The target is a low molecular weight phosphatase family protein from Bifidobacterium crudilactis: MMRILLVCTGNICRSPIGEFLLRRYLEGTAISVASAGTHGLVNRPMNEFSNTILRQRGITETADFRSRRLTTPIAKSSDLILCFEQMQRRESIQLAPTMTRRTFAISNFVSILQHLTSTGQIRCTAPEERLFEILMQPLDPRLLTPNRNDIPDPFGQPFEVFTDIAERIEDALHTIAQTIRG

The starting binder is a nanobody (VHH): QVQLVESGGGLVQAGGSLKVSCAASGRISSKFEYAWFRQAPGKEREFVSGIDWSGSTEYADSVKGRFTISRDNTKNTVSLQMDSLKPEDTAVYYCAARRPNFRPLLTLKEYAYWGQGTQVTVSS

Predicted complex (target, then binder):
């Protein structure tokens, strides 16, 4: 029943990769994954390079994906919002200020999870309960400071850039899923 | 994008030992997961052993206690030490690799990259 929303700009390059990868990593849990774009294209398929990358990872059920714009109702229906860049976090919070404590740049969220793991602060065993427990933790303000680890937009770039970006997405989402699963 | 090359196969007497190795190259990271599968003539490819990104290992029941999988992330190599070999261990041994995906290590279809195989023959 917990909902994770991945947010990039157009909802065609980064967040579709993230959506399908994280959904696979959390398969069998009661955690759902979706995506949107802060300046999202409406009703478009994902970028062809993003689709190729997912297919290479064994994810083939992508034909029905359609891009969408992030709206206030979409943001408020989520339990966790993960943004690929700091600007997307700021724009998401402007749309849904009540979600401020549930909206993170992915790089910051990974750091928060690494801290919680290293200090033994996640005690639940079921993935859904672990995610709830993570979201209830008091936040160290230093872990929310913007950093240089934004995952940049590969739109218009060669396939190799998409591959590099996808590997960064995989690394971040693996840490997130591992921490959620325990 | 990822190549796997096995080495170390050969002929060995029953009760003997052999070490097979797998070198990974290309777009590799320390988070890659590896497994050894084997295939005897007329049989389906079967799981032998696997090692995940954290170094945790799994073994098929038929080899548990006799085989040891290990990895060296510095050299991007995976090894299978095979002790107390039996004629039933005769097979082509394949190295397989994948990016971590939270699926069981024993599941053959979850591996994207495969080596050419190395023959292990155990004579009685």
């Amino acid at each position: 029943m917990m909902r994770i929303l991945l947010v990039c700009t157009g909802n065609i390059c980064r967040s579709p990769i993230g959506e399908f990868l994280l959904r696979r990593y959390l398969e069998g849990t009661a955690i759902s994954v979706a995506s949107a774009g802060t300046h999202g294209l409406v009703n478009r398929p994902m970028n062809e390079f993003s689709n190729t990358i997912l297919r290479q990872r064994g994810i083939t059920e992508t034909a029905d994906f359609r891009s969408r714009r992030l709206t206030t109702p979409i943001a408020k229906s989520s339990d966790l919002i993960l943004c690929f860049e700091q600007m997307q976090r700021r724009e998401s919070i402007q749309l849904a200020p009540t979600m401020t404590r549930r909206t993170f740049a992915i790089s910051n969220f990974v750091s928060i999870l690494q801290h919680l793991t290293s200090t033994g602060q996640i005690r639940c065993t079921a993935p859904e309960e672990r995610l709830f427990e993570i979201l209830m933790q008091p936040l160290d303000p230093r872990l929310l400071t913007p950093n240089r680890n934004d995952i940049p937009d590969p739109f218009g770039q060669p396939f190799e850039v998409f591959t590099d970006i996808a590997e960064r997405i995989e690394d971040a989402l693996h840490t997130i899923a591992q921490t959620i699963r325990g | 994008q990822v190549q796997l090359v096995e080495s170390g196969g050969g002929l060995v007497q029953a009760g003997g030992s052999l070490k097979v190795s797998c070198a990974a190259s290309g777009r590799i990271s320390s988070k890659f997961e590896y497994a050894w599968f084997r295939q005897a003539p007329g049989k389906e490819r079967e799981f032998v052993s696997g090692i995940d990104w954290s170094g945790s290992t799994e073994y098929a029941d038929s080899v548990k206690g006799r085989f040891t999988i290990s990895r060296d992330n510095t050299k991007n190599t995976v090894s299978l030490q095979m002790d107390s070999l039996k004629p039933e261990d005769t097979a082509v041994y394949y190295c397989a690799a994948r990016r971590p995906n939270f699926r069981p290590l024993l599941t053959l279809k979850e591996y994207a990259y495969w080596g050419q195989g190395t023959q292990v023959t155990v004579s009685s």

The site is mostly helical. On the target, an acidic patch (D164, E167, E170, D171) leads to a surface formed by Y25, H174, A177, Q178 and R181, with R24, Q56, R57 and the loop residue E27 also within reach. The nanobody engages it mainly through CDR1 and CDR3.

Residues are numbered sequentially along each chain, not by an antibody scheme. All structures and binding effects here are model predictions, not experimental findings. Each candidate edits the parent sequence, meaning the best design so far.

## Candidate 1

For binding to the target, R99→Y with F102→Y is predicted to be strongly detrimental. In the parent's CDR3, R99 forms salt bridges with target E167 and E170, while F102 rests against target Y25, H174, A177, Q178 and R181. The tyrosines remove a positive charge and add a hydroxyl to a well-surrounded ring. Either could be costly, but the candidate has no reliable pose to inspect.

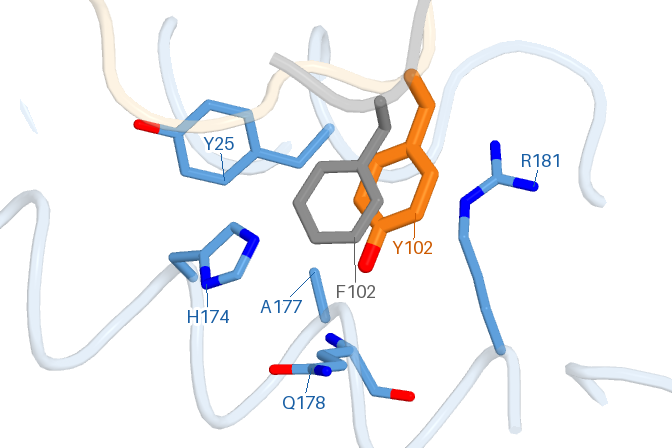
F102→Y beside target Y25, H174, A177, Q178 and R181, with the old side chain gray, the new one orange and target residues blue. Throughout, dashed lines are the polar contacts of just the one model drawn; only those that persist from model to model count as bonds in the text.

## Candidate 2

K31→H with F102→Y, compared with the parent sequence, is predicted to reduce affinity sharply. K31 in CDR1 only grazes target D171, H174 and T175, and the model cannot place the edited binder with confidence. The shared F102→Y edit is a suspect, although histidine also gives up most of lysine's charge near an acidic residue.

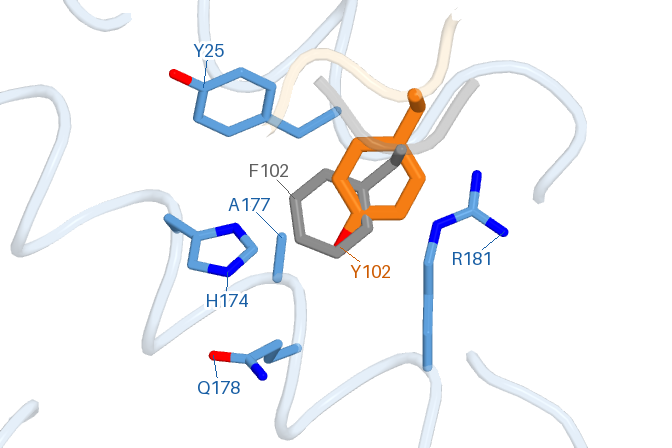
F102→Y with target Y25, H174, A177, Q178 and R181.

## Candidate 3

With the parent sequence as the baseline, R27→L, K31→R and W53→F greatly lower predicted affinity. The parent's R27, in CDR1, lies against target T163 and pairs with D164 and E167. Its W53, in CDR2, hydrogen-bonds to target H174 and contacts Q178. Position 31 stays positive, but leucine cannot form salt bridges and phenylalanine lacks tryptophan's hydrogen-bond donor. No dependable pose emerges to separate these effects.

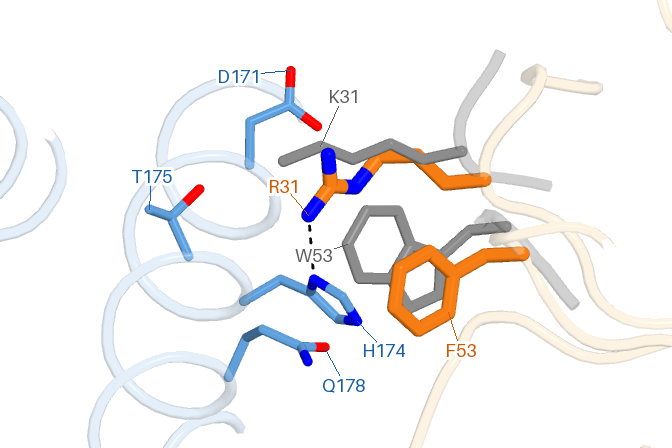
K31→R and W53→F with target D171, H174, T175 and Q178.

## Candidate 4

From what the model says, R27→L with N101→P likely diminishes binding severely. Leucine again takes away the charge facing target D164 and E167. N101 only brushes target R24 and Y25, but proline could distort CDR3 right beside F102. The binder's placement is uncertain, so both explanations remain inferences.

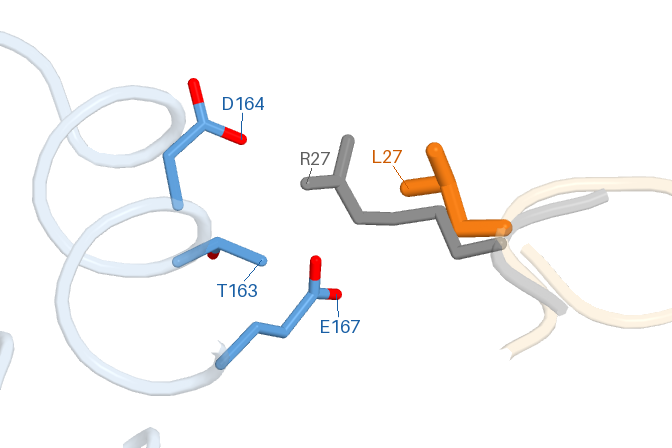
R27→L, laid onto the parent's pose, with target T163, D164 and E167.

## Candidate 5

For binding, the combination of R27→M, R99→F and P100→I is predicted to be highly detrimental. Both arginines facing the target's acidic patch become hydrophobic, and the proline resting on target H174 is replaced. The model finds no convincing pose, plausibly because nonpolar side chains are poor partners for carboxylates.

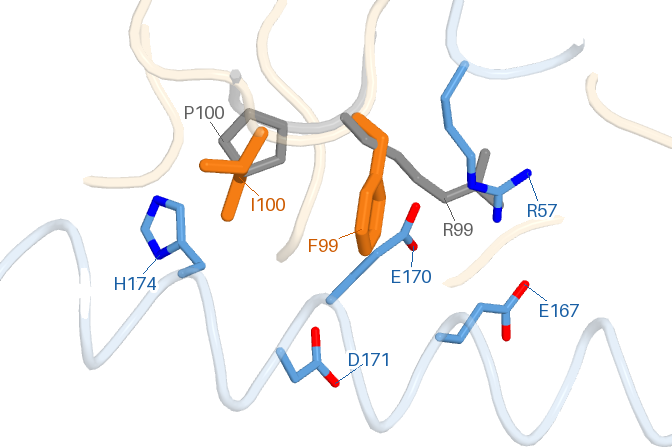
R99→F and P100→I, laid onto the parent's pose, with target R57, E167, E170, D171 and H174.

## Candidate 6

Relative to the parent sequence, R27→P with F102→Y is expected to reduce affinity greatly. Proline removes the pairing with target D164 and E167 and constrains the CDR1 backbone, while tyrosine alters the ring lying against target Y25 and A177. With the pose unresolved, neither edit can be blamed alone.

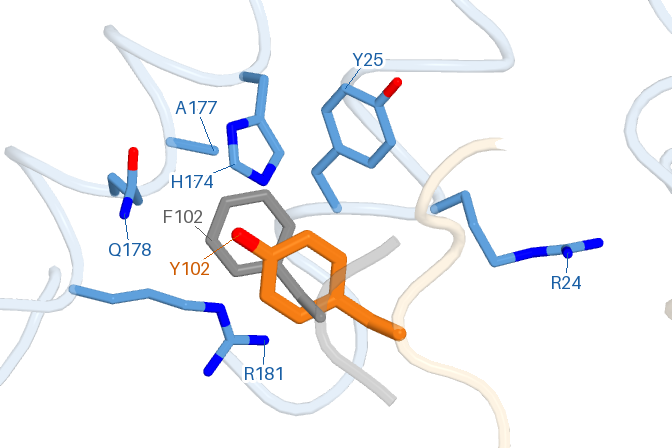
F102→Y with target R24, Y25, H174, A177, Q178 and R181.

## Candidate 7

Against the parent baseline, F102→L with R103→N lowers predicted affinity by a wide margin. Leucine stays hydrophobic but lacks the flat ring that spans target Y25, H174 and their neighbors. Asparagine cannot keep the salt bridge from CDR3's R103 to target E27. The model again settles on no trustworthy pose.

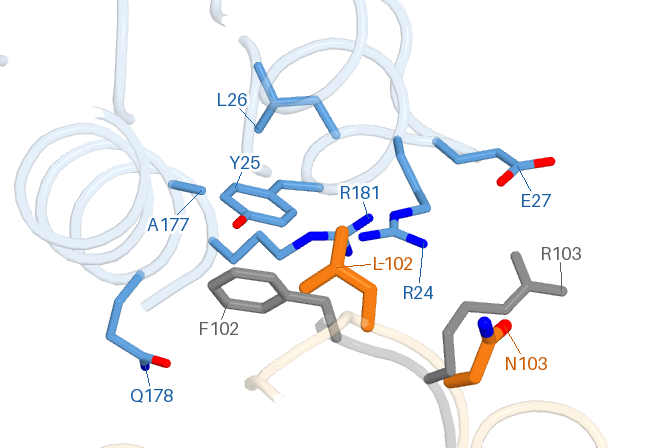
F102→L and R103→N, laid onto the parent's pose, with target R24, Y25, L26, E27, A177, Q178 and R181.

## Candidate 8

According to the model, P100→H with R103→N likely diminishes binding. H100 keeps proline's contact with target H174 and adds a hydrogen bond to it, but N103 loses the salt bridge and only skims target R24 and E27. Binder R99 swaps target E167 for D171, moves away from R57 and leans on E170, while binder N101 settles against target Y25.

The new hydrogen bond apparently does not offset the other changes. Since R103→N leaves a pose intact here, F102→L probably contributes to the larger loss in candidate 7.

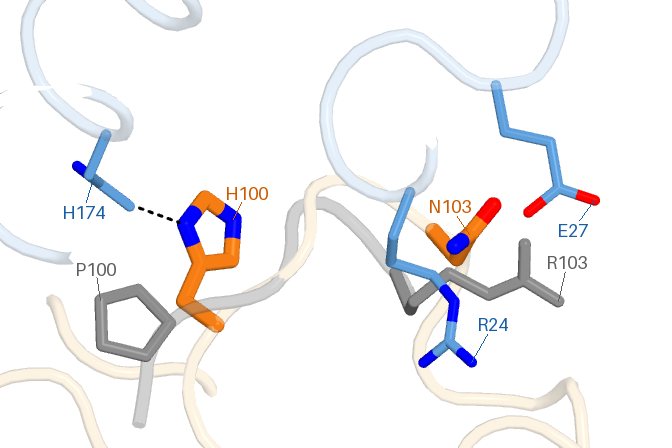
P100→H and R103→N with target R24, E27 and H174.

## Candidate 9

For binding to the target, P100→L with F102→Y is computed to be very detrimental. Both parent residues contact target H174, and no credible pose survives their replacement. F102→Y has now accompanied a large loss with several different partner edits. This suggests that the hydroxyl fits poorly, although it is never tested alone.

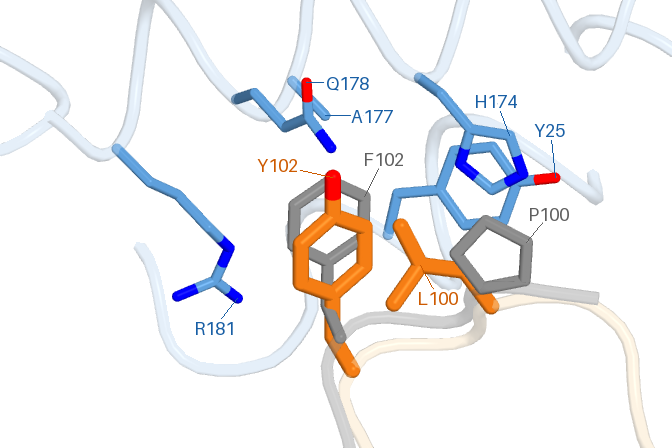
P100→L and F102→Y with target Y25, H174, A177, Q178 and R181.

## Candidate 10

F32→D with L106→R, compared with the parent sequence, is predicted to enhance affinity. Neither position 32 in CDR1 nor 106 in CDR3 makes steady target contact before or after, so contacts do not explain the gain. Exchanging hydrophobic residues for charged ones may affect how the loops sit. Both edits enter the parent sequence.

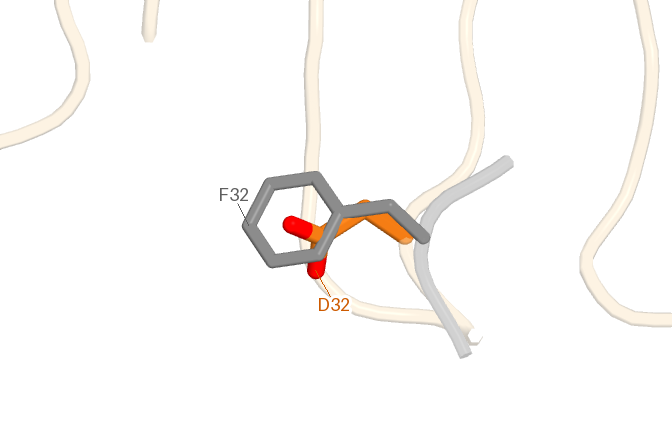
F32→D, with no target residue close enough to be drawn.

## Candidate 11

With the updated parent as the baseline, P100→W with E110→D raises predicted affinity. Where proline simply rested on target H174, W100 contacts both H174 and Q178, and a backbone hydrogen bond forms with H174. D110 in CDR3 keeps glutamate's salt bridge to target R24.

Binder W53 stops packing against H174 and Q178, so the new tryptophan seems to take over that surface. Binder K31, R99 and A112 gain contact with target H174, R57 and Q56, respectively. W100 offers the more visible explanation, but the gain belongs to the pair, and both are carried forward.

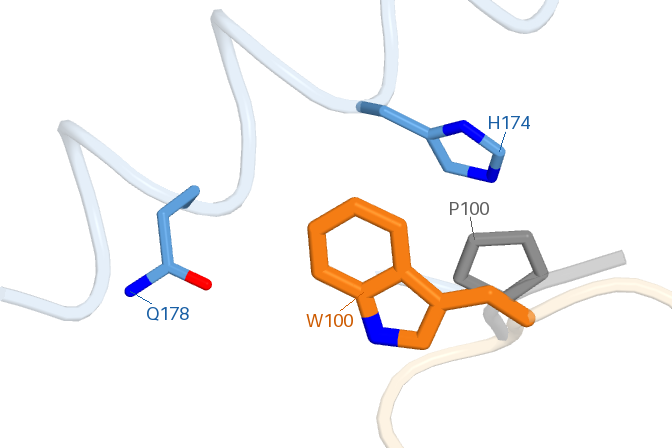
P100→W with target H174 and Q178.

## Candidate 12

From what the model says, W53→H, T107→Y and Y111→F likely enhance binding. W53 no longer holds the target steadily in this parent, nor do CDR3 positions 107 and 111, and the replacements add no steady contact.

The differences appear elsewhere: binder K31 gains a salt bridge with target D171, while binder N101 and R103 close against target R24 and E27, respectively. The edits may help indirectly by adjusting the loops. All three join the parent sequence.

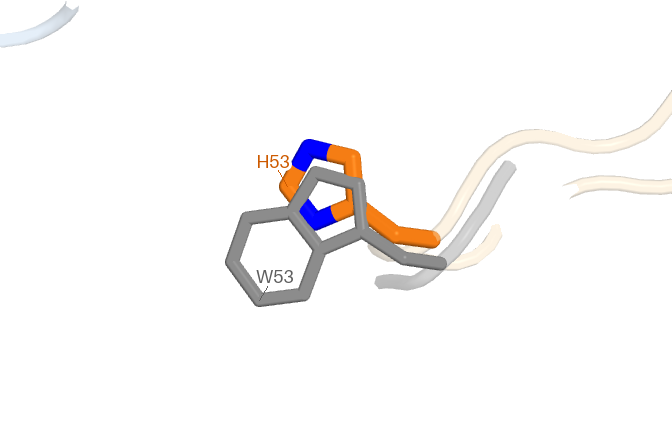
W53→H, with no target residue close enough to be drawn.

## Candidate 13

For binding, W100→Y with F102→L is predicted to be strongly detrimental. In the parent, both rings lie against target H174, with F102 also reaching Y25, A177, Q178 and R181. Shrinking both may leave this surface poorly covered, though the model gives no reliable pose to confirm it.

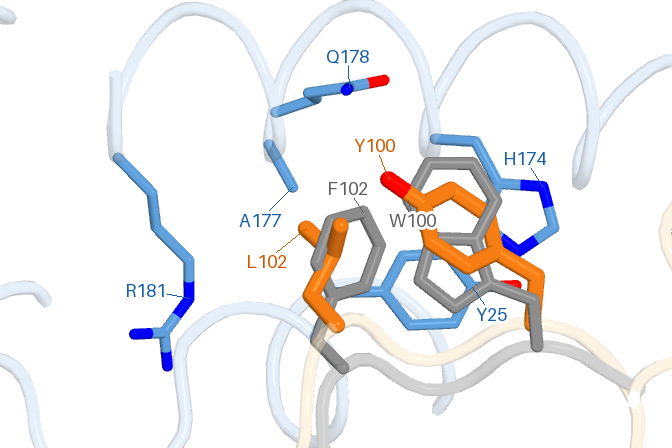
W100→Y and F102→L with target Y25, H174, A177, Q178 and R181.

## Candidate 14

Compared with the parent sequence, R99→N with Y113→T is expected to reduce affinity sharply. N99 hydrogen-bonds to target H174 but gives up arginine's salt bridges with E167 and E170 and its contact with R57. T113 in CDR3 loses tyrosine's faint touch on target Q56. Binder K31 also loses its salt bridge to target D171, and binder R103 its packing against target E27.

Like candidates 1 and 5, this suggests that position 99 needs its positive charge, despite the nearby positive R57 on the target.

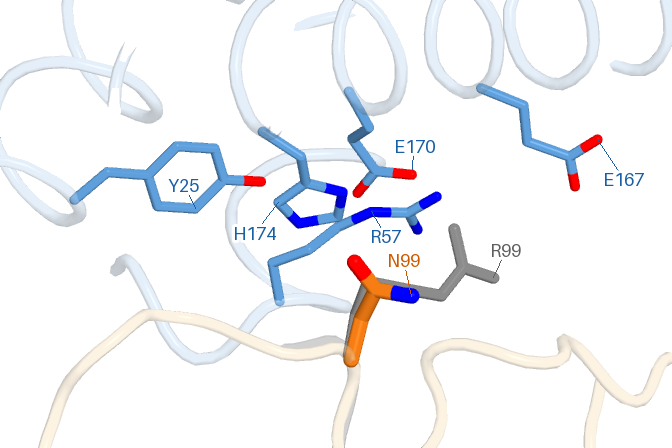
R99→N with target Y25, R57, E167, E170 and H174.

## Candidate 15

Against the parent baseline, K31→M with A112→V greatly lowers predicted affinity. Methionine resembles lysine in length but cannot form its salt bridge with target D171. Valine adds branched bulk where CDR3's A112 meets target Q56. Lost charge or crowding could be responsible, and the pose is too uncertain to tell.

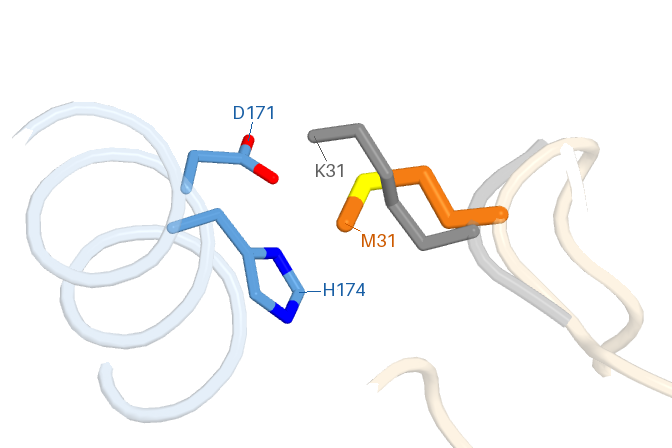
K31→M, laid onto the parent's pose, with target D171 and H174.

## What this target wants

The best design is candidate 12, which carries F32→D, W53→H, P100→W, L106→R, T107→Y, E110→D and Y111→F. Its interface is modelled with confidence, and it is predicted to bind far better than the starting nanobody.

Its sequence is: QVQLVESGGGLVQAGGSLKVSCAASGRISSKDEYAWFRQAPGKEREFVSGIDHSGSTEYADSVKGRFTISRDNTKNTVSLQMDSLKPEDTAVYYCAARRWNFRPLRYLKDFAYWGQGTQVTVSS

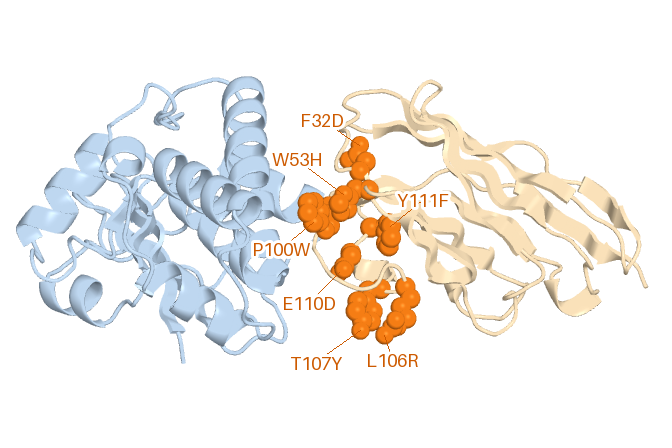
The final complex, with the target pale blue, the binder pale orange and side chains that differ from the start as orange spheres.

The predictions favor long, positive side chains facing the target's acidic residues: binder R27 for D164 and E167, K31 for D171, R99 for E167 and E170, and R103 for E27. An acidic residue at binder position 110 answers target R24.

They also favor aromatic packing around target H174, with tryptophan at binder position 100 and phenylalanine at 102. Binder N101 against target R24 and Y25, and the small A112 against target Q56, complete the interface.

Edits to avoid, by these predictions, are those that neutralize the positive positions or replace F102 with tyrosine or leucine. A new hydrogen bond to target H174 does not rescue the candidates that lose salt bridges. Loop positions without steady target contact appear to offer more room for change. Because every candidate combines edits, each single-residue preference remains an inference.